Interviewer: The target is YhcF, a GntR-family DNA-binding transcriptional regulator from Micrococcales.

Target sequence: MGALGLPSEQIAGQLRARILSGGIAAGERVPPVRQLARDLGVATGTVQKAYKQLESEGLLVSRAGGGTRVSAAITAPPVEVLKAARSLAELASGRGLSLDEALAAVRASWPAD

Starting minibinder: SAVEMLRSLLRAAAALDPNDPSQIFNMDLAADLLAGLFDQYAREVSLEASREILGEVATNSYLRPPAEKLLRRVEARHRRRQ

Structure prediction before any mutation:
Amino acid sequence: MGALGLPSEQIAGQLRARILSGGIAAGERVPPVRQLARDLGVATGTVQKAYKQLESEGLLVSRAGGGTRVSAAITAPPVEVLKAARSLAELASGRGLSLDEALAAVRASWPAD
Amino acid sequence: SAVEMLRSLLRAAAALDPNDPSQIFNMDLAADLLAGLFDQYAREVSLEASREILGEVATNSYLRPPAEKLLRRVEARHRRRQ
Repeated sequence: MGALGLPSEQIAGQLRARILSGGIAAGERVPPVRQLARDLGVATGTVQKAYKQLESEGLLVSRAGGGTRVSAAITAPPVEVLKAARSLAELASGRGLSLDEALAAVRASWPAD
Repeated sequence: SAVEMLRSLLRAAAALDPNDPSQIFNMDLAADLLAGLFDQYAREVSLEASREILGEVATNSYLRPPAEKLLRRVEARHRRRQ
């Protein structure tokens, strides 16, 4: 694993969650690859891989010579849904549930047709 | 090891300047990464190591609130697993 074994999937996942929750706004610039890699103590290739993954998912857009931004087409979920999700996350984590356990509870509670 | 990976991220995150607005994005991401890694490697990191790592993260005043919140979550998880 080594000191710099943080996988690019973890970086991509955290950025994806922040983009989809509206924590990084549509059109907002993300840090340059080298700056983020330095600040996180990981290899630049690891950050490059994460950014490329998010581009392939349509969440980031790059311009030649211009940097990388959140796609202008992204819309966050309704605020009331985000508020309910935050309340659930706080309750579940306070009771010691893992994320997977909290997600399973949501899946089990999803309305039947 | 999971502990060595978390300490590496801690070392980088703790070195960021809590008063530098240009580093806020990266500090927020570091906090999210720490939380995700603690969740992913919950069975591999002892409560004692978690307290040490998150106590060191909390010396950065910007990261202190999320580190303390994460530590409470980690402690609750250990009580539940017993």

Designer: All structures and outcomes here are computed predictions, with no experiment behind them.

Interviewer: How does L33M in the binder compare with that start?

Designer: It is expected to hurt. Leucine 33, on helix 2, lies against the target's L6, Q10, I11, Q14 and L40, and methionine lets go of L6 and Q14. The branched side chain probably fills this patch better than a slimmer, more flexible one. The start remains the parent sequence, the one each mutant is built on and judged against.

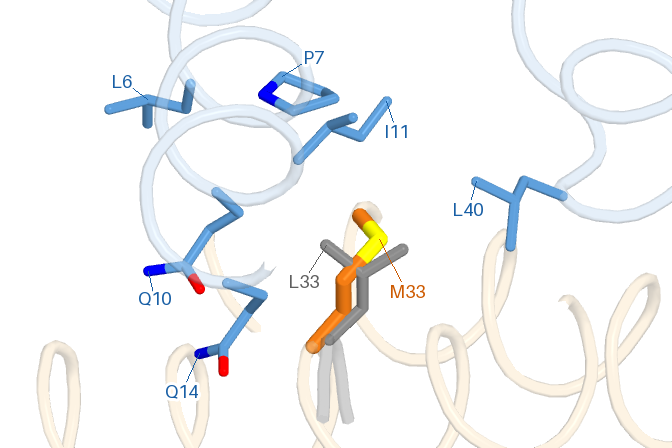
L33M is shown with the old side chain in gray, the new in orange, and target residues including L6, Q10, I11, Q14 and L40 in blue. Only one of the repeated predictions is pictured each time, with dashes for its possible hydrogen bonds; the text goes by what most predictions agree on, which may be fewer bonds.

Interviewer: What about F25I, on the same helix?

Designer: That swap is expected to hurt badly. The phenylalanine ring sits among the target's L15, I24, V30 and P31. The mutant has no reliable bound model, so I can only infer that a shorter, beta-branched side chain cannot span this hydrophobic pocket.

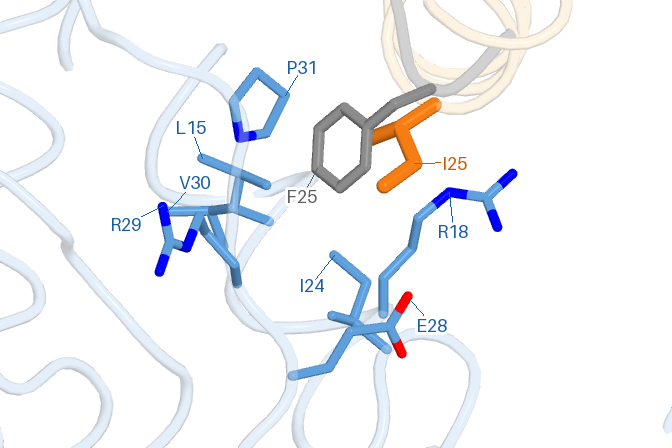
F25I is shown near target residues including L15, I24, V30 and P31.

Interviewer: And R73Y, on helix 4?

Designer: This is expected to help a great deal, and the mutant becomes the parent sequence. Arginine rests on the target's S93. Tyrosine keeps that contact and adds a hydrogen bond to the backbone of target L97. Elsewhere, binder D39 now meets target L99 and hydrogen-bonds to its backbone, while binder S22 gains a backbone hydrogen bond with target Q35. The rigid ring may hold its hydroxyl against the target's loop and help seat the whole binder.

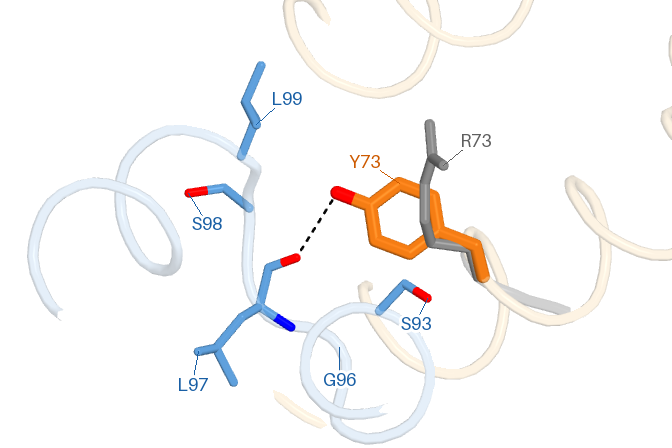
R73Y is shown with the target's S93, G96, L97, S98 and L99.

Interviewer: What does K69L do, a turn away?

Designer: It is expected to hurt severely. Lysine only grazes the target's E90, and leucine finds no lasting contact. Binder helix 1 gains contacts with target L40 and G41, and binder Y41 with target L4. However, the hydrogen bonds to target Q35 and L99 go, and binder L33 leaves target L6, which suggests that the binder shifts.

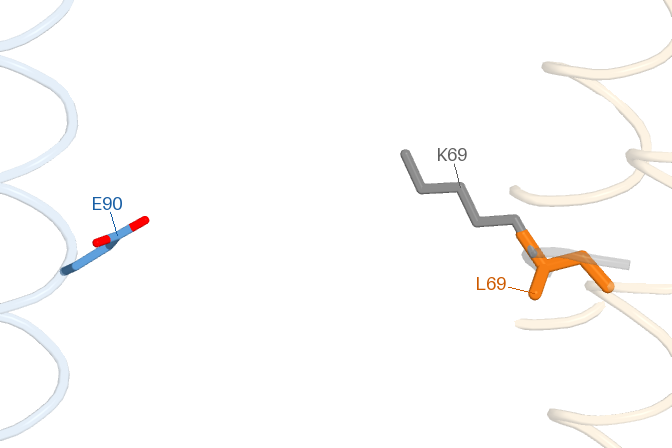
K69L is shown beside the target's E90.

Interviewer: And K69Y at that position?

Designer: Tyrosine is also expected to hurt greatly. It has no stable hold on the target, binder D39 comes off target L99, and binder Y73 loses its bond to target L97. Both swaps remove a positive charge near target E90, so that attraction may matter more than the faint contact suggests. Lysine stays.

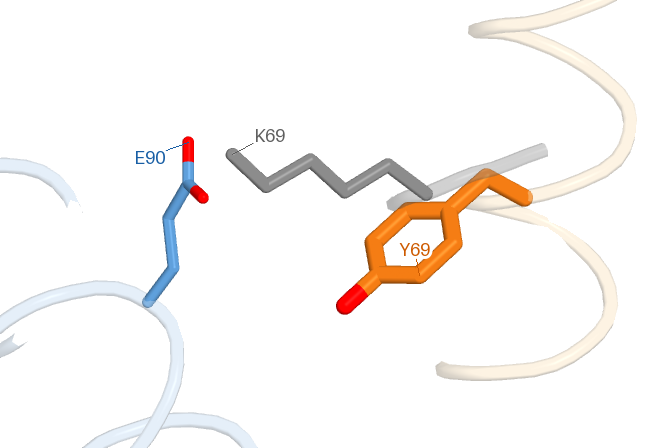
K69Y is shown beside the target's E90.

Interviewer: How does L10G fare, on helix 1?

Designer: It is expected to help, and it joins the parent sequence. Neither leucine nor glycine makes a sustained contact with the target, and the only change elsewhere is that binder R77 leaves target G96. The contacts don't explain the gain.

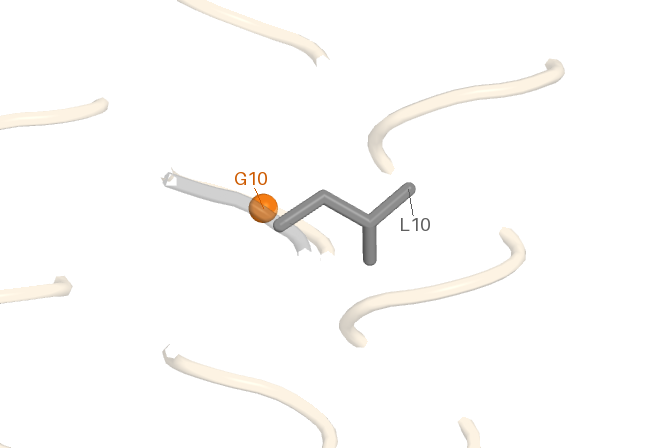
L10G is shown with no target residue near enough to draw.

Interviewer: What happens with G36L, on helix 2?

Designer: The swap is expected to hurt. Glycine just brushes the target's Q14. Leucine presses against both Q10 and Q14, but binder D32 loses its backbone hydrogen bond with Q14. The added bulk may displace that glutamine, trading a well-placed polar bond for less useful packing.

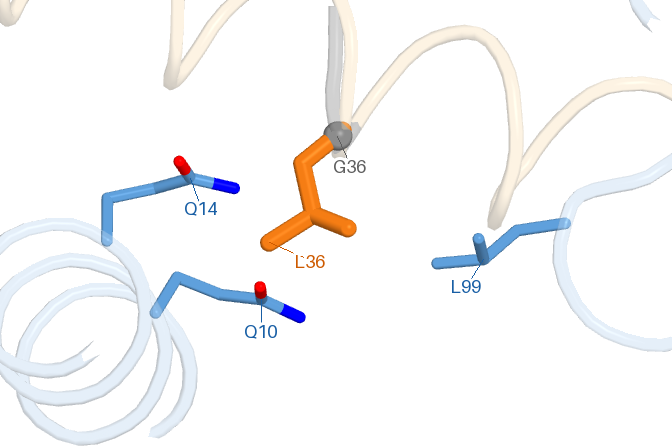
G36L is shown with the target's Q10, Q14 and L99.

Interviewer: And A12G, back on helix 1?

Designer: That is expected to hurt too. Alanine's methyl group leans on the target's L40, whereas glycine hardly reaches target D39, and the bond between binder S22 and target Q35 disappears. Even a small hydrophobic contact seems to count here.

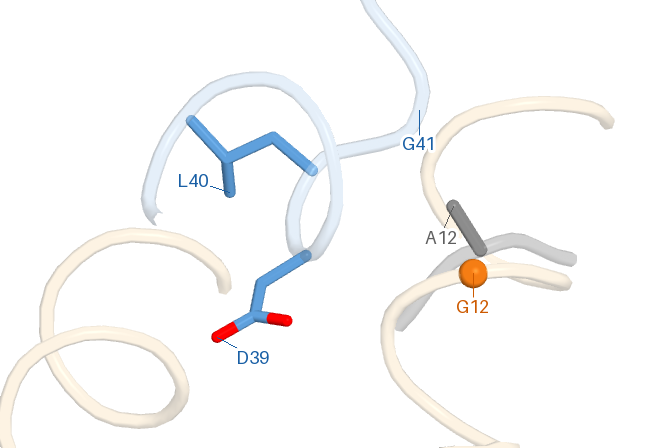
A12G is shown with the target's D39, L40 and G41.

Interviewer: What of M5V, near the start of that helix?

Designer: It is expected to make little difference. Methionine lies along the target's G5 and L6, and valine along its M1 and L6. This end of the target appears to accommodate either hydrophobic shape. The parent sequence keeps methionine.

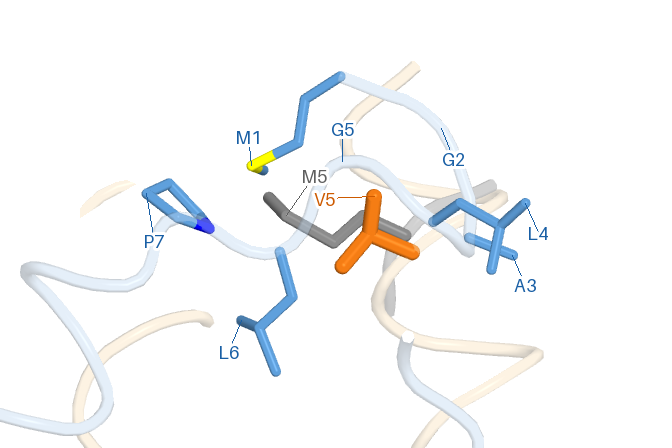
M5V is shown with target residues M1 through P7.

Interviewer: How about R77N, on helix 4?

Designer: This mutant is expected to hurt binding a lot. Arginine reaches the target's S98, while asparagine has no consistent partner. The hydrogen bonds to target Q35 and L99 are lost as well, and binder F25 slips off target V30. Asparagine is probably too short to reach the loop, and it is also less suited to a helix.

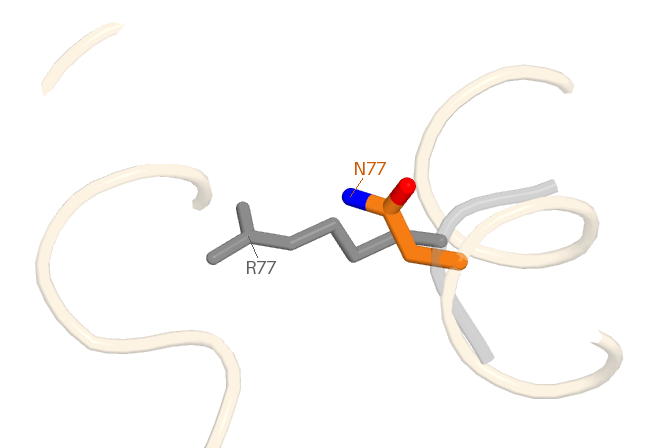
R77N is shown with the old binder laid onto the new pose and no target residue near enough to draw.

Interviewer: What does N26S do, on helix 2?

Designer: It is expected to help, so the parent sequence now carries it with R73Y and L10G. Asparagine touches the target's L36 and D39 and hydrogen-bonds to that aspartate. Serine gives up L36 but keeps both the contact and the bond with the aspartate. A smaller donor may do the same job with less crowding.

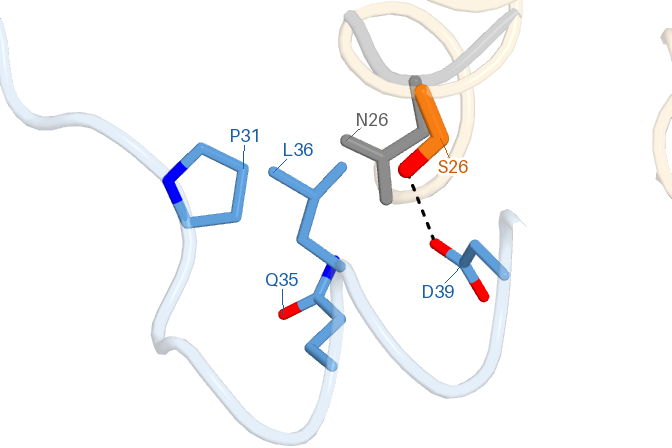
N26S is shown with the target's P31, Q35, L36 and D39.

Interviewer: And R80K, near the end of helix 4?

Designer: Lysine is expected to hurt there. It preserves the salt bridge with the target's E101 but loses arginine's packing against G96 and L97. Binder R77 picks up target G96, while binder D39 stops packing against target L99. Charge alone seems insufficient, perhaps because arginine's flat guanidinium group lies better along the loop.

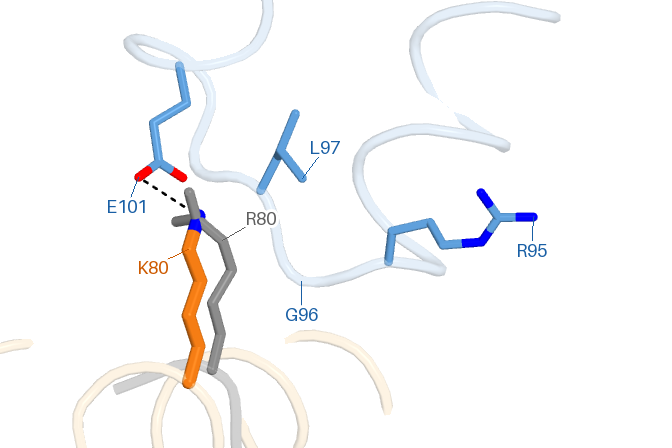
R80K is shown with the target's R95, G96, L97 and E101.

Interviewer: How does D32E compare, on helix 2?

Designer: No real change is expected. Glutamate, like aspartate, forms a salt bridge with the target's R18, rests against its Q14 and makes a backbone hydrogen bond there. Either acid appears to serve, and aspartate stays.

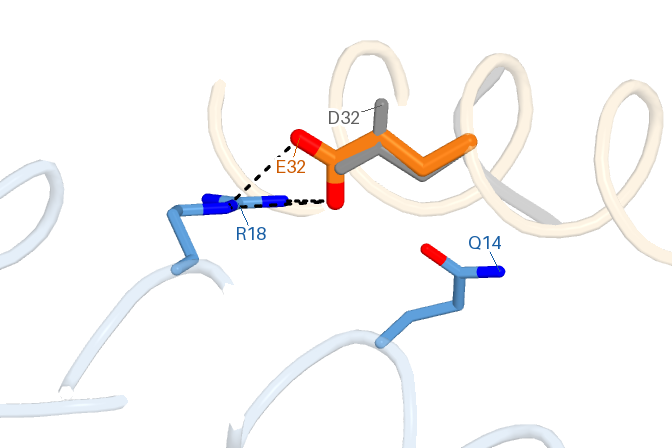
D32E is shown with the target's Q14 and R18.

Interviewer: Returning to position 77, what about R77Q?

Designer: It is expected to hurt. Glutamine touches the target's G96 in place of S98. The cost is smaller than with asparagine, though the parent sequence differs. Neither amide keeps the S98 contact, so arginine's length, its charge or both probably matter.

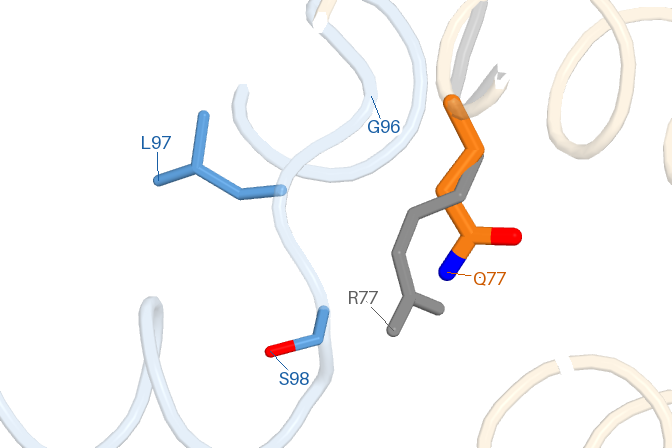
R77Q is shown with the target's G96, L97 and S98.

Interviewer: And L29V, on helix 2?

Designer: Predicted binding is about the same. Leucine nestles against the target's L15 and L36, while valine only skims its L15 and L40. Binder F25 now reaches target L36, which may make up for the smaller side chain. Leucine is retained.

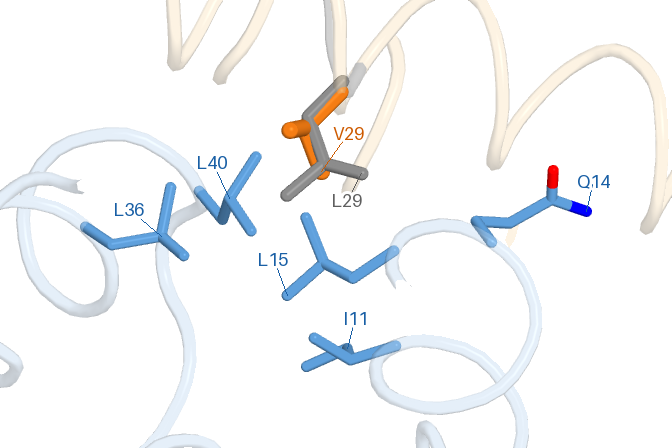
L29V is shown with the target's I11, Q14, L15, L36 and L40.

Interviewer: What about its neighbour, with D28E?

Designer: That swap is expected to be neutral. Aspartate has a backbone hydrogen bond with the target's R18, which glutamate scarcely contacts. The bond seems dispensable, perhaps because binder D32 still pairs with that arginine. The parent sequence is unchanged.

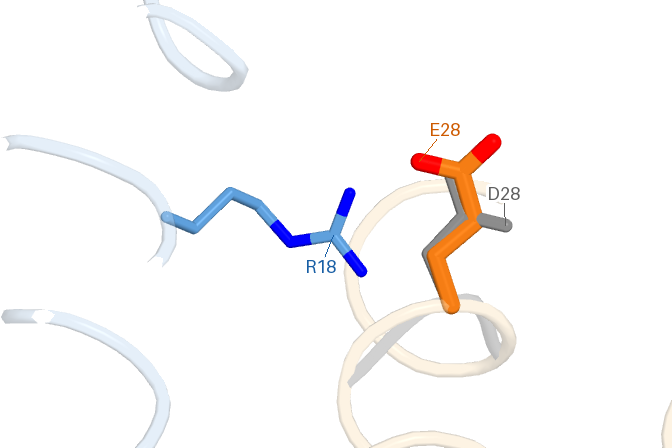
D28E is shown beside the target's R18.

Interviewer: And Q23K, earlier on that helix?

Designer: It is expected neither to help nor to hurt, and it is not carried forward. Glutamine is only just in reach of the target's D39, whereas lysine lies against it and forms a salt bridge. Binder K69 also pairs with target E90, and binder F25 meets target L36. The added contacts bring no predicted gain, possibly because exposed salt bridges do little more than repay the water they displace.

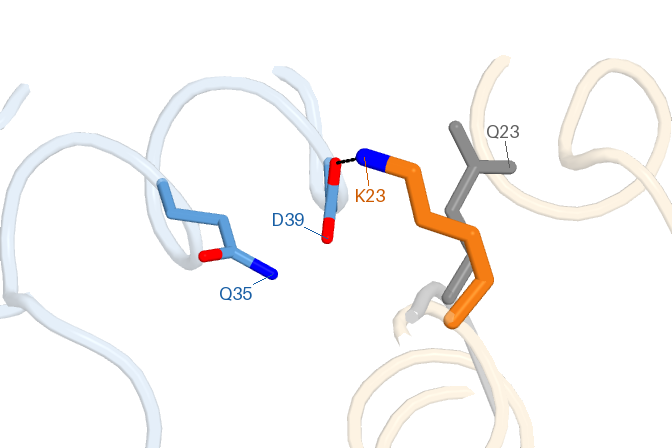
Q23K is shown with the target's Q35 and D39.

Interviewer: Which design comes out best overall?

Designer: The one with L10G, N26S and R73Y. It is predicted to bind far better than the start, and its interface is modelled with confidence.

Its sequence: SAVEMLRSLGRAAAALDPNDPSQIFSMDLAADLLAGLFDQYAREVSLEASREILGEVATNSYLRPPAEKLLRYVEARHRRRQ

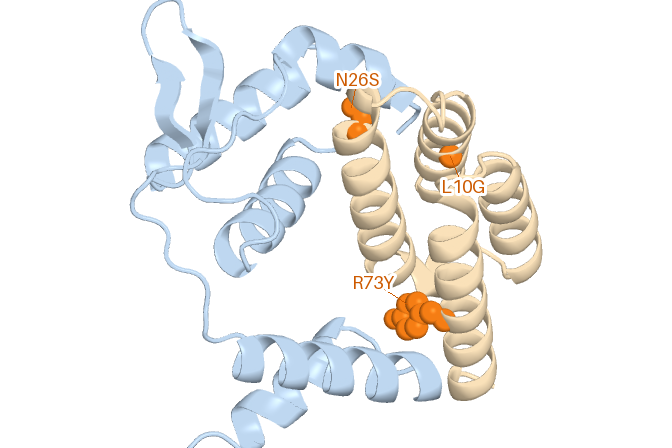
The whole final complex is shown with the target in pale blue, the binder in pale orange, and the side chains that differ from the start as orange spheres.

Interviewer: So what does this target want from a binder?

Designer: The predictions favor a hydrophobic core on binder helix 2, with phenylalanine at 25 for the pocket of target L15, I24, V30 and P31, and leucine at 33 against target I11 and L40. Position 29 accepts leucine or valine. Around that core, they favor a small hydrogen-bond donor at 26 for target D39, either acid at 32 for target R18, and alanine at 12 against target L40.

On helix 4, they favor tyrosine at 73 to bond with the backbone of target L97, arginines at 77 and 80 along the target's G96 to S98 loop, and lysine at 69 near target E90. Glycine at 10 is preferred to leucine, for reasons the contacts leave open.

The swaps predicted to be worth avoiding are isoleucine at 25, methionine at 33, glycine at 12, bulk at 36, uncharged residues at 69, and shorter side chains at 77 or 80.